# Substitutions in a minibinder against a STAS/SEC14 domain-containing protein

The surface covered by the binder consisted mostly of loops, flanked by parts of helices, and mixed nonpolar patches with charged and hydrogen-bonding groups. It belonged to a STAS/SEC14 domain-containing protein from Alteromonadaceae. All structures and binding changes described here were computed, with none measured in the laboratory.

Target sequence: MKIFSNPNAKLKSKYGQYQIAVLGSIVGVSAEGMADAAAIERYARDMMDVINSFDGDRWAFLGFLHGSALLTKAGEAELQRSIEWRAKHGMKLGALVIGDTTVQPIVRAQFQRIYDKAGLELGIFTNEEDAIEWLNEKGFES

Starting minibinder, 63 residues: MPATREERQRLAALAYERMDRLSPPEQRGFLDEIERRYGGSVRELREVVEFLLAIAEEEERRR

The binder met the target with helices 1 and 3. Helix 1 reached from the target's D100 to its K73, while helix 3 ran from the target's T102 past M34 to D36. Each trial altered the template, meaning the best design up to that point, and was compared with it.

## Trial 1: E to D at position 17

The binder's E17, in helix 1, had no lasting contact with the target. Once the E to D variant was considered, binding was expected to stay about level with the template, which was retained. D17 made no lasting contact either, so shortening this side chain while keeping its charge probably changed little.

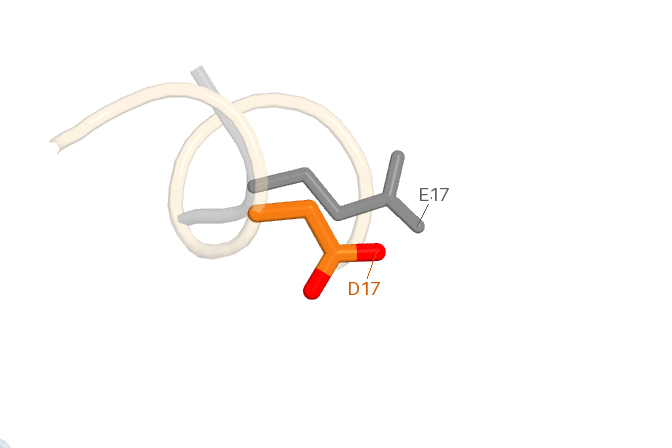
E to D at position 17, with the old side chain in gray and the new in orange; target residues, blue in close-ups, were too distant to be drawn here. Dashes in these pictures mark polar contacts in a single prediction; the text goes by what most predictions agree on, which may be fewer bonds.

## Trial 2: Y to L at position 16

The binder's Y16, in helix 1, lay against the target's L70, K73 and I106, and hydrogen-bonded to its Q110 and L71 backbone. With Y to L in place, predicted binding fell sharply. The variant could not be placed reliably on the target. Leucine lacks both the ring and the hydroxyl, so it probably could not reproduce tyrosine's combination of packing and hydrogen bonding.

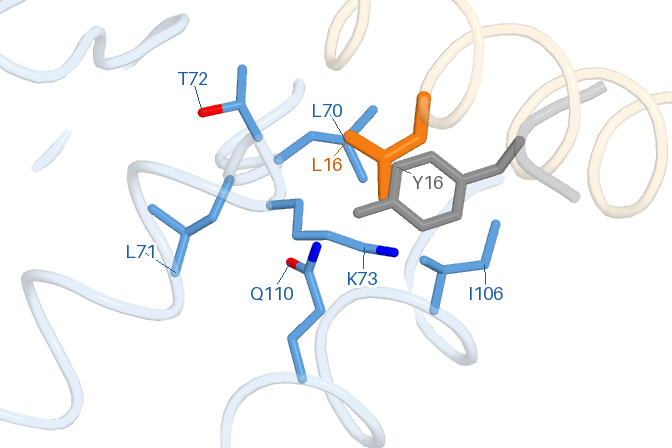
Y to L at position 16, with target L70, L71, K73, I106 and Q110.

## Trial 3: L to F at position 45

The binder's L45, in helix 3, only grazed the target's T102. L to F left the design a much weaker binder in the prediction. Its position on the target was uncertain, and so faint a starting contact explained little. The larger ring may have crowded the interface or the binder's own helices.

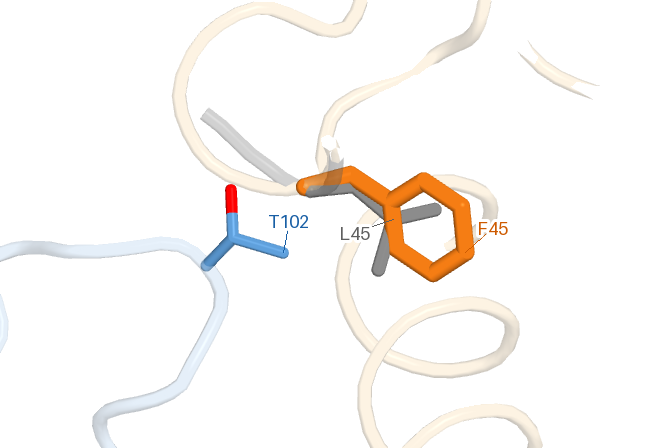
L to F at position 45, beside target T102.

## Trial 4: E to A at position 44 and L to W at position 52

In binder helix 3, E44 hydrogen-bonded to the target's S68 and to the side chain and backbone of its T102, while binder L52 rested on target L70. Checked in silico, the pair looked like a large downgrade. No dependable bound arrangement emerged. Alanine could not supply the side-chain hydrogen bonds and tryptophan may have been too bulky, but the two effects were not separated.

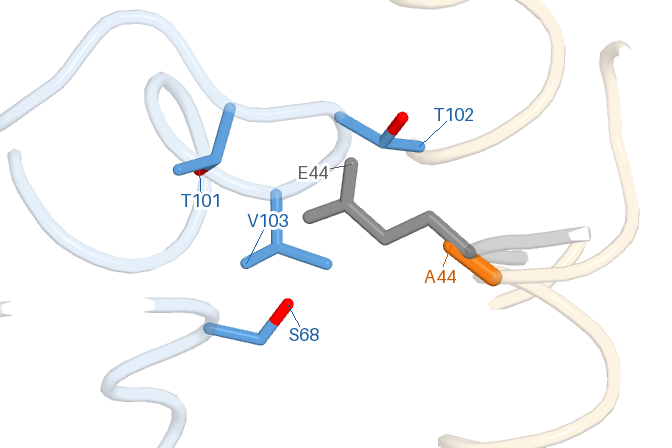
E to A at position 44, overlaid on the template's pose, with target S68, T101, T102 and V103.

## Trial 5: Q to F at position 9 and E to F at position 47

The binder's Q9, in helix 1, hydrogen-bonded to the target's T101 backbone and lay against its T102 and P105. Binder E47, in helix 3, brushed target M34. With both phenylalanines considered, binding was expected to decrease greatly. The new contacts could not be trusted. Losing the hydrogen bond at position 9 was a plausible cause, though either ring could have interfered.

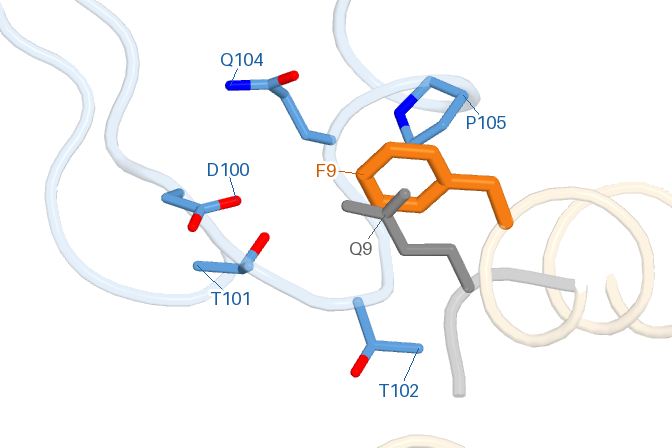
Q to F at position 9, with target D100, T101, T102 and P105.

## Trial 6: D to I at position 20

The binder's D20, in helix 1, formed a salt bridge with the target's K73. With D to I in place, modelled binding fell steeply, and no clear docking arrangement remained. A nonpolar side chain cannot pair with lysine's charge, which probably contributed to the loss.

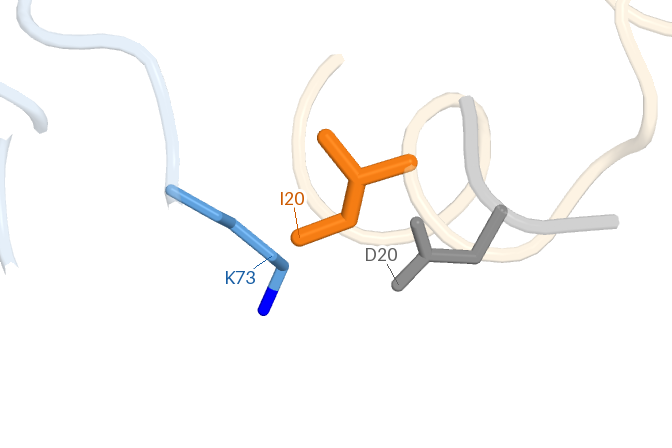
D to I at position 20, beside target K73.

## Trial 7: Q to K at position 9 and A to V at position 12

The binder's Q9 contacted the target's T101, T102 and P105, and binder A12, one turn along helix 1, also touched that T102. The two substitutions left a weaker predicted binder, whose placement was uncertain. Lysine may have lost the backbone hydrogen bond, or branched valine may have crowded the loop. The starting design remained the template.

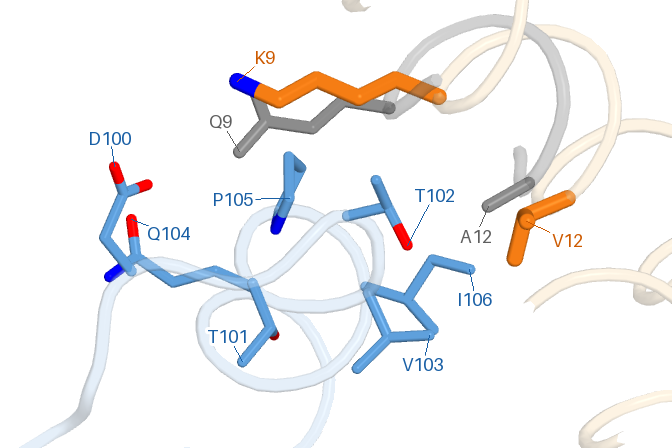
Q to K at position 9 and A to V at position 12, with target residues D100 through I106.

## Trial 8: L to I at position 53

The binder's L53, in helix 3, had no persistent contact with the target. Checked in silico, L to I looked like an upgrade, and the variant became the template. I53 also stayed off the target, and the binder's neighboring L52 loosened its contact with target L70. The contacts did not explain the gain, which may have come from altered packing within the binder.

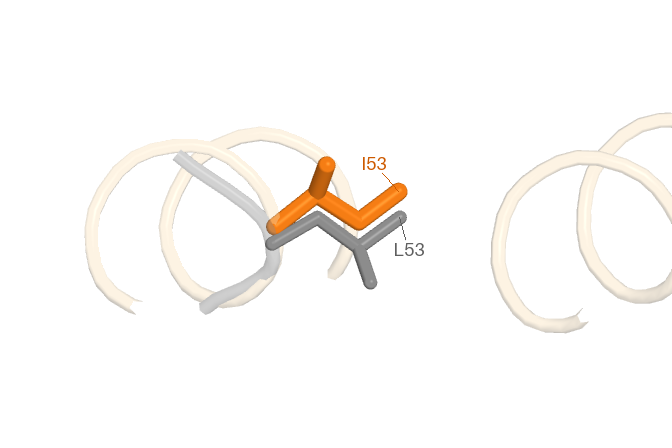
L to I at position 53, with no target residue near enough to draw.

## Trial 9: Q to R at position 9 and V to I at position 49

The binder's Q9 still bonded to the target's T101 backbone and leaned on its T102 and P105, whereas binder V49, in helix 3, had no regular target partner. Once this variant was considered, binding was expected to increase, and both substitutions were carried forward.

R9 preserved the glutamine's contacts and added a salt bridge to target D100, although binder A12 lost its packing against target T102. I49 stayed out of the interface. Arginine's long side chain ends in a charged group with several hydrogen-bond donors, which plausibly suited an acid and a backbone carbonyl lying close together. Its contribution was not isolated from that of I49.

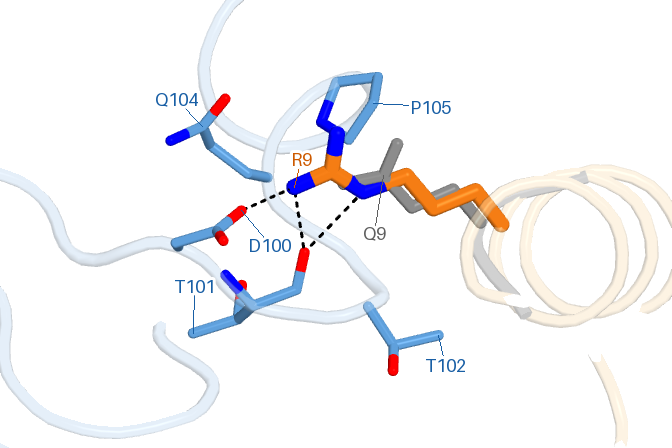
Q to R at position 9, with target D100, T101, T102 and P105.

## Trial 10: V to A at position 48

The binder's V48, in helix 3, sat against the target's M34 and V103. With V to A in place, predicted binding dropped far below the template's, and the binder had no well-defined position. Alanine was probably too small to fill the space between these nonpolar side chains.

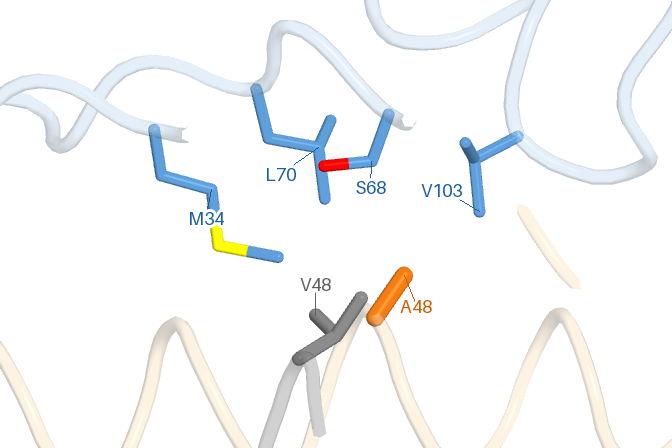
V to A at position 48, with target M34, S68, L70 and V103.

## Trial 11: R to K at position 9 and L to A at position 52

The binder's R9 engaged the target's D100, T101, T102 and P105, while binder L52 now only skimmed target L70. The substitutions left a far weaker binder by computation.

K9 kept the salt bridge and packing but lost the hydrogen bond to the target's T101 backbone, and A52 just reached target T72. Binder E44 and V48 gained some packing, but E44 lost its bonds to the target's S68 and T102 backbone, and binder Y16 lost one it had acquired to the target's K73 backbone. Positive charge at position 9 may therefore have been insufficient, though the smaller residue at 52 could also have shifted the interface.

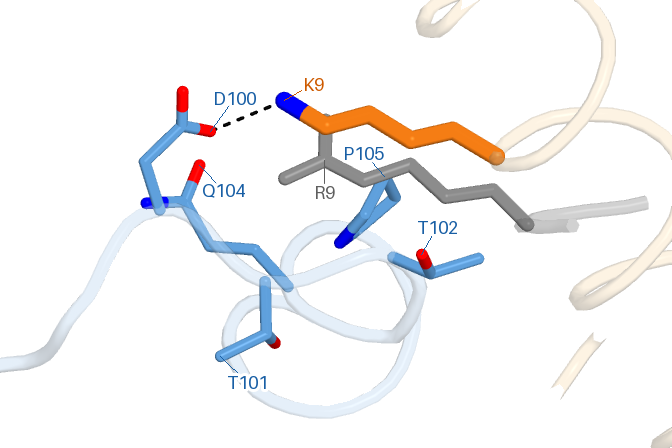
R to K at position 9, with target D100, T101, T102 and P105.

## Trial 12: D to Q at position 20

The binder's D20 both lay against the target's K73 and paired with its charge. Checked in silico, D to Q looked like a major downgrade, with no trustworthy bound structure. Polar glutamine had now fared poorly, as nonpolar isoleucine had, suggesting that the negative charge mattered.

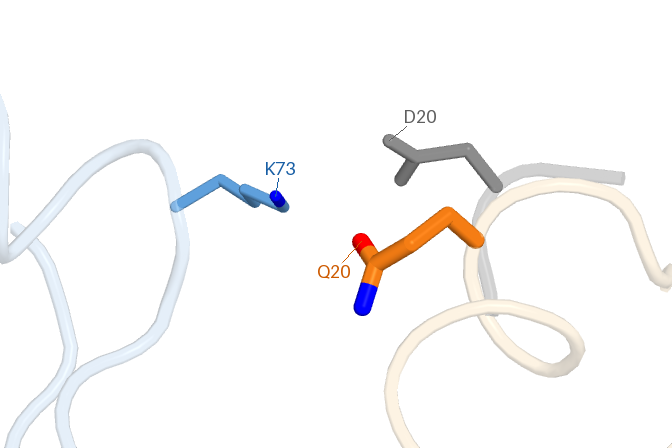
D to Q at position 20, beside target K73.

## Trial 13: R to N at position 9 and Y to H at position 16

The binder's R9 held the target loop around D100, and binder Y16 contacted the target's L70, L71, K73, I106 and Q110. For the double variant, binding was expected to decrease markedly. Its interface could not be modelled with confidence. Both replacements were shorter and may have failed to reach their partners, but neither was tested alone.

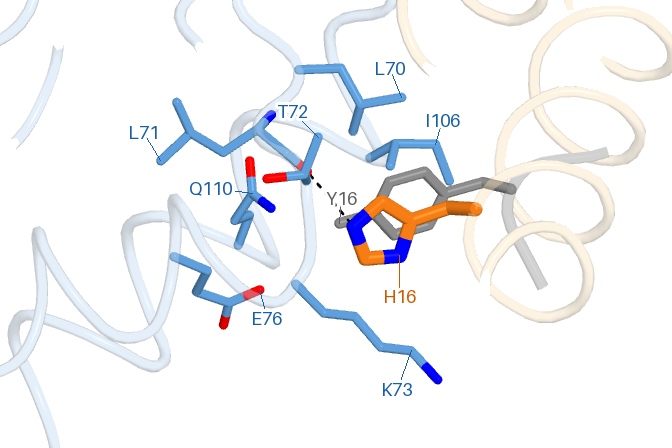
Y to H at position 16, with target L70, L71, K73, I106 and Q110.

## Trial 14: E to I at position 47 and F to L at position 51

The binder's E47 lightly touched target M34, while binder F51, also in helix 3, spread across the target's Y15, M34, A35 and T72. With both substitutions in place, computed binding fell heavily.

I47 made no consistent contact, and L51 retained only target M34. Binder L52 gained packing against the target's M34, L70 and T72, but binder Y16 and E44 lost some hydrogen bonding. Leucine probably covered this patch less well than a broad ring, although position 47 may have contributed.

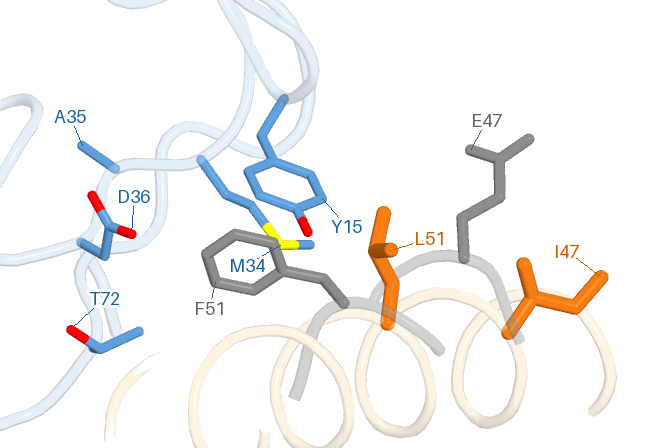
F to L at position 51 and E to I at position 47, with target Y15, M34, A35, D36 and T72.

## Trial 15: Y to H at position 16 and E to K at position 44

The binder's Y16 linked the target's L70 region to its I106 and Q110, and binder E44 hydrogen-bonded to the target's S68 and T102. The pair left a much weaker predicted binder with no settled placement. Lysine's charged end cannot accept hydrogen bonds as glutamate does, and histidine lacks tyrosine's reach, so either could have been responsible.

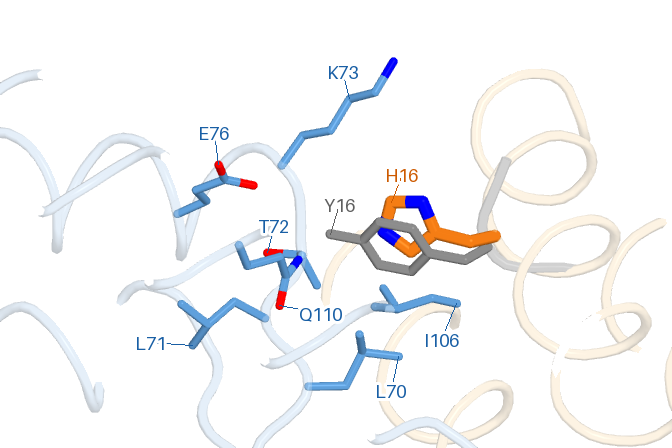
Y to H at position 16, near target L70, K73, E76, I106 and Q110.

## Trial 16: E to D at position 17 and M to A at position 19

In the template's helix 1, E17 made glancing contact with target K73, and the binder's M19 had no stable target contact. Checked in silico, the pair looked like an upgrade, and both substitutions entered the template.

D17 hydrogen-bonded to target K73 through its own backbone, binder Y16 gained packing against target T72, and A19 remained off the interface. Helix 1 may have settled more closely against the target. Because E to D alone had been neutral in the starting design, the gain may have depended on A19 or on the substitutions adopted in between.

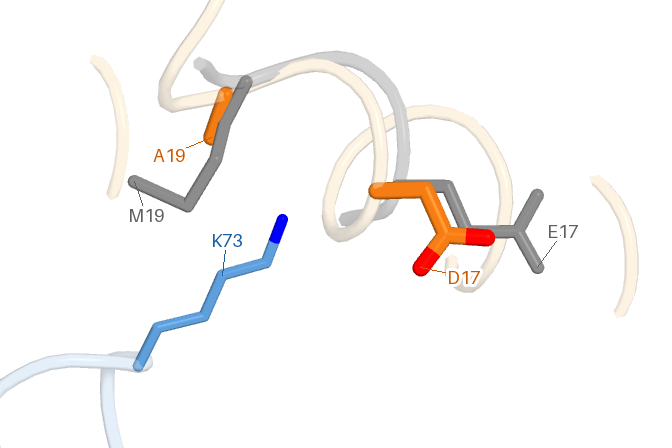
E to D at position 17 and M to A at position 19, with target K73.

## Trial 17: E to N at position 44 and F to Q at position 51

The binder's E44 contacted the target's S68, T101 and T102, while binder F51 covered the target's M34, A35 and T72. Once both substitutions were considered, binding was expected to decrease greatly, and the template was kept.

N44 had no sustained contact, and Q51 touched only target M34. Binder L52 and I55 also came to rest on that methionine, apparently without making up the loss. The missing hydrogen bonds, the missing aromatic surface or both probably accounted for the result.

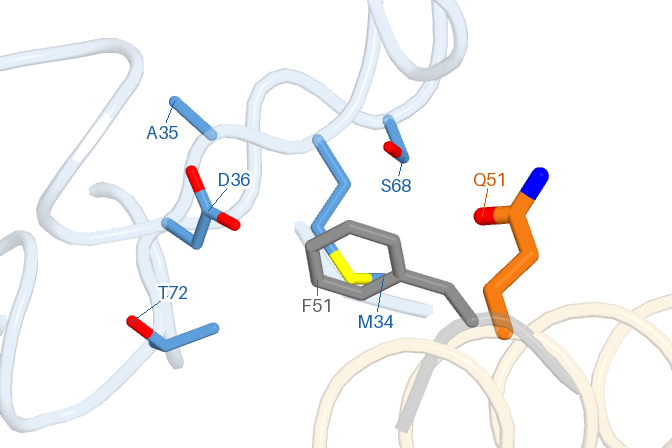
F to Q at position 51, with target M34, A35, D36, S68 and T72.

## The resulting design

The best design came from trial 16 and was predicted to bind far better than the start, with a confidently modelled interface. It carried Q to R at position 9, E to D at position 17, M to A at position 19, V to I at position 49 and L to I at position 53.

Final sequence: MPATREERRRLAALAYDRADRLSPPEQRGFLDEIERRYGGSVRELREVIEFLIAIAEEEERRR

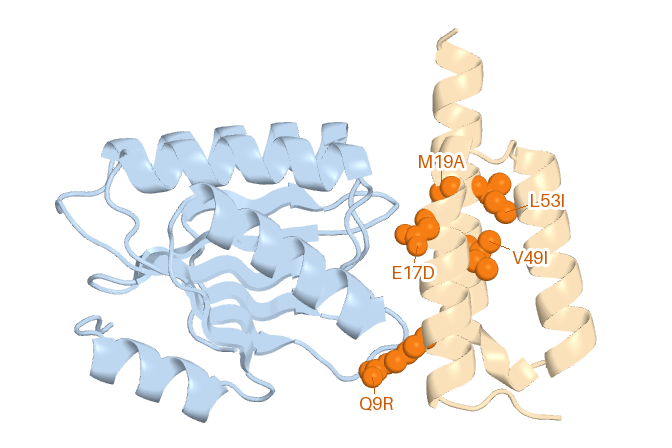
The final complex, with the target in pale blue, the binder in pale orange and the side chains that differ from the start as orange spheres.

## What this target wanted from a binder

On binder helix 1, the predictions favored tyrosine at position 16 for packing and hydrogen bonding, flanked by complementary charges. These were aspartate at 20, facing target K73, and arginine at 9, which joined the binder's R5 at target D100. On helix 3, they favored glutamate at 44 for the target's S68 and T102, valine at 48 for its M34 and V103, and an aromatic ring at 51 over its M34, A35 and T72. The evidence for positions 9, 44 and 51 came only from paired substitutions.

The predictions argued against neutralizing binder position 20, replacing the tyrosine at 16, shrinking 48 or putting a bulky ring at 45. Every predicted improvement kept the side chains at 16, 20, 44, 48 and 51 and included a substitution off the interface, at 19, 49 or 53. This suggested preserving those anchors while adjusting the residues behind them.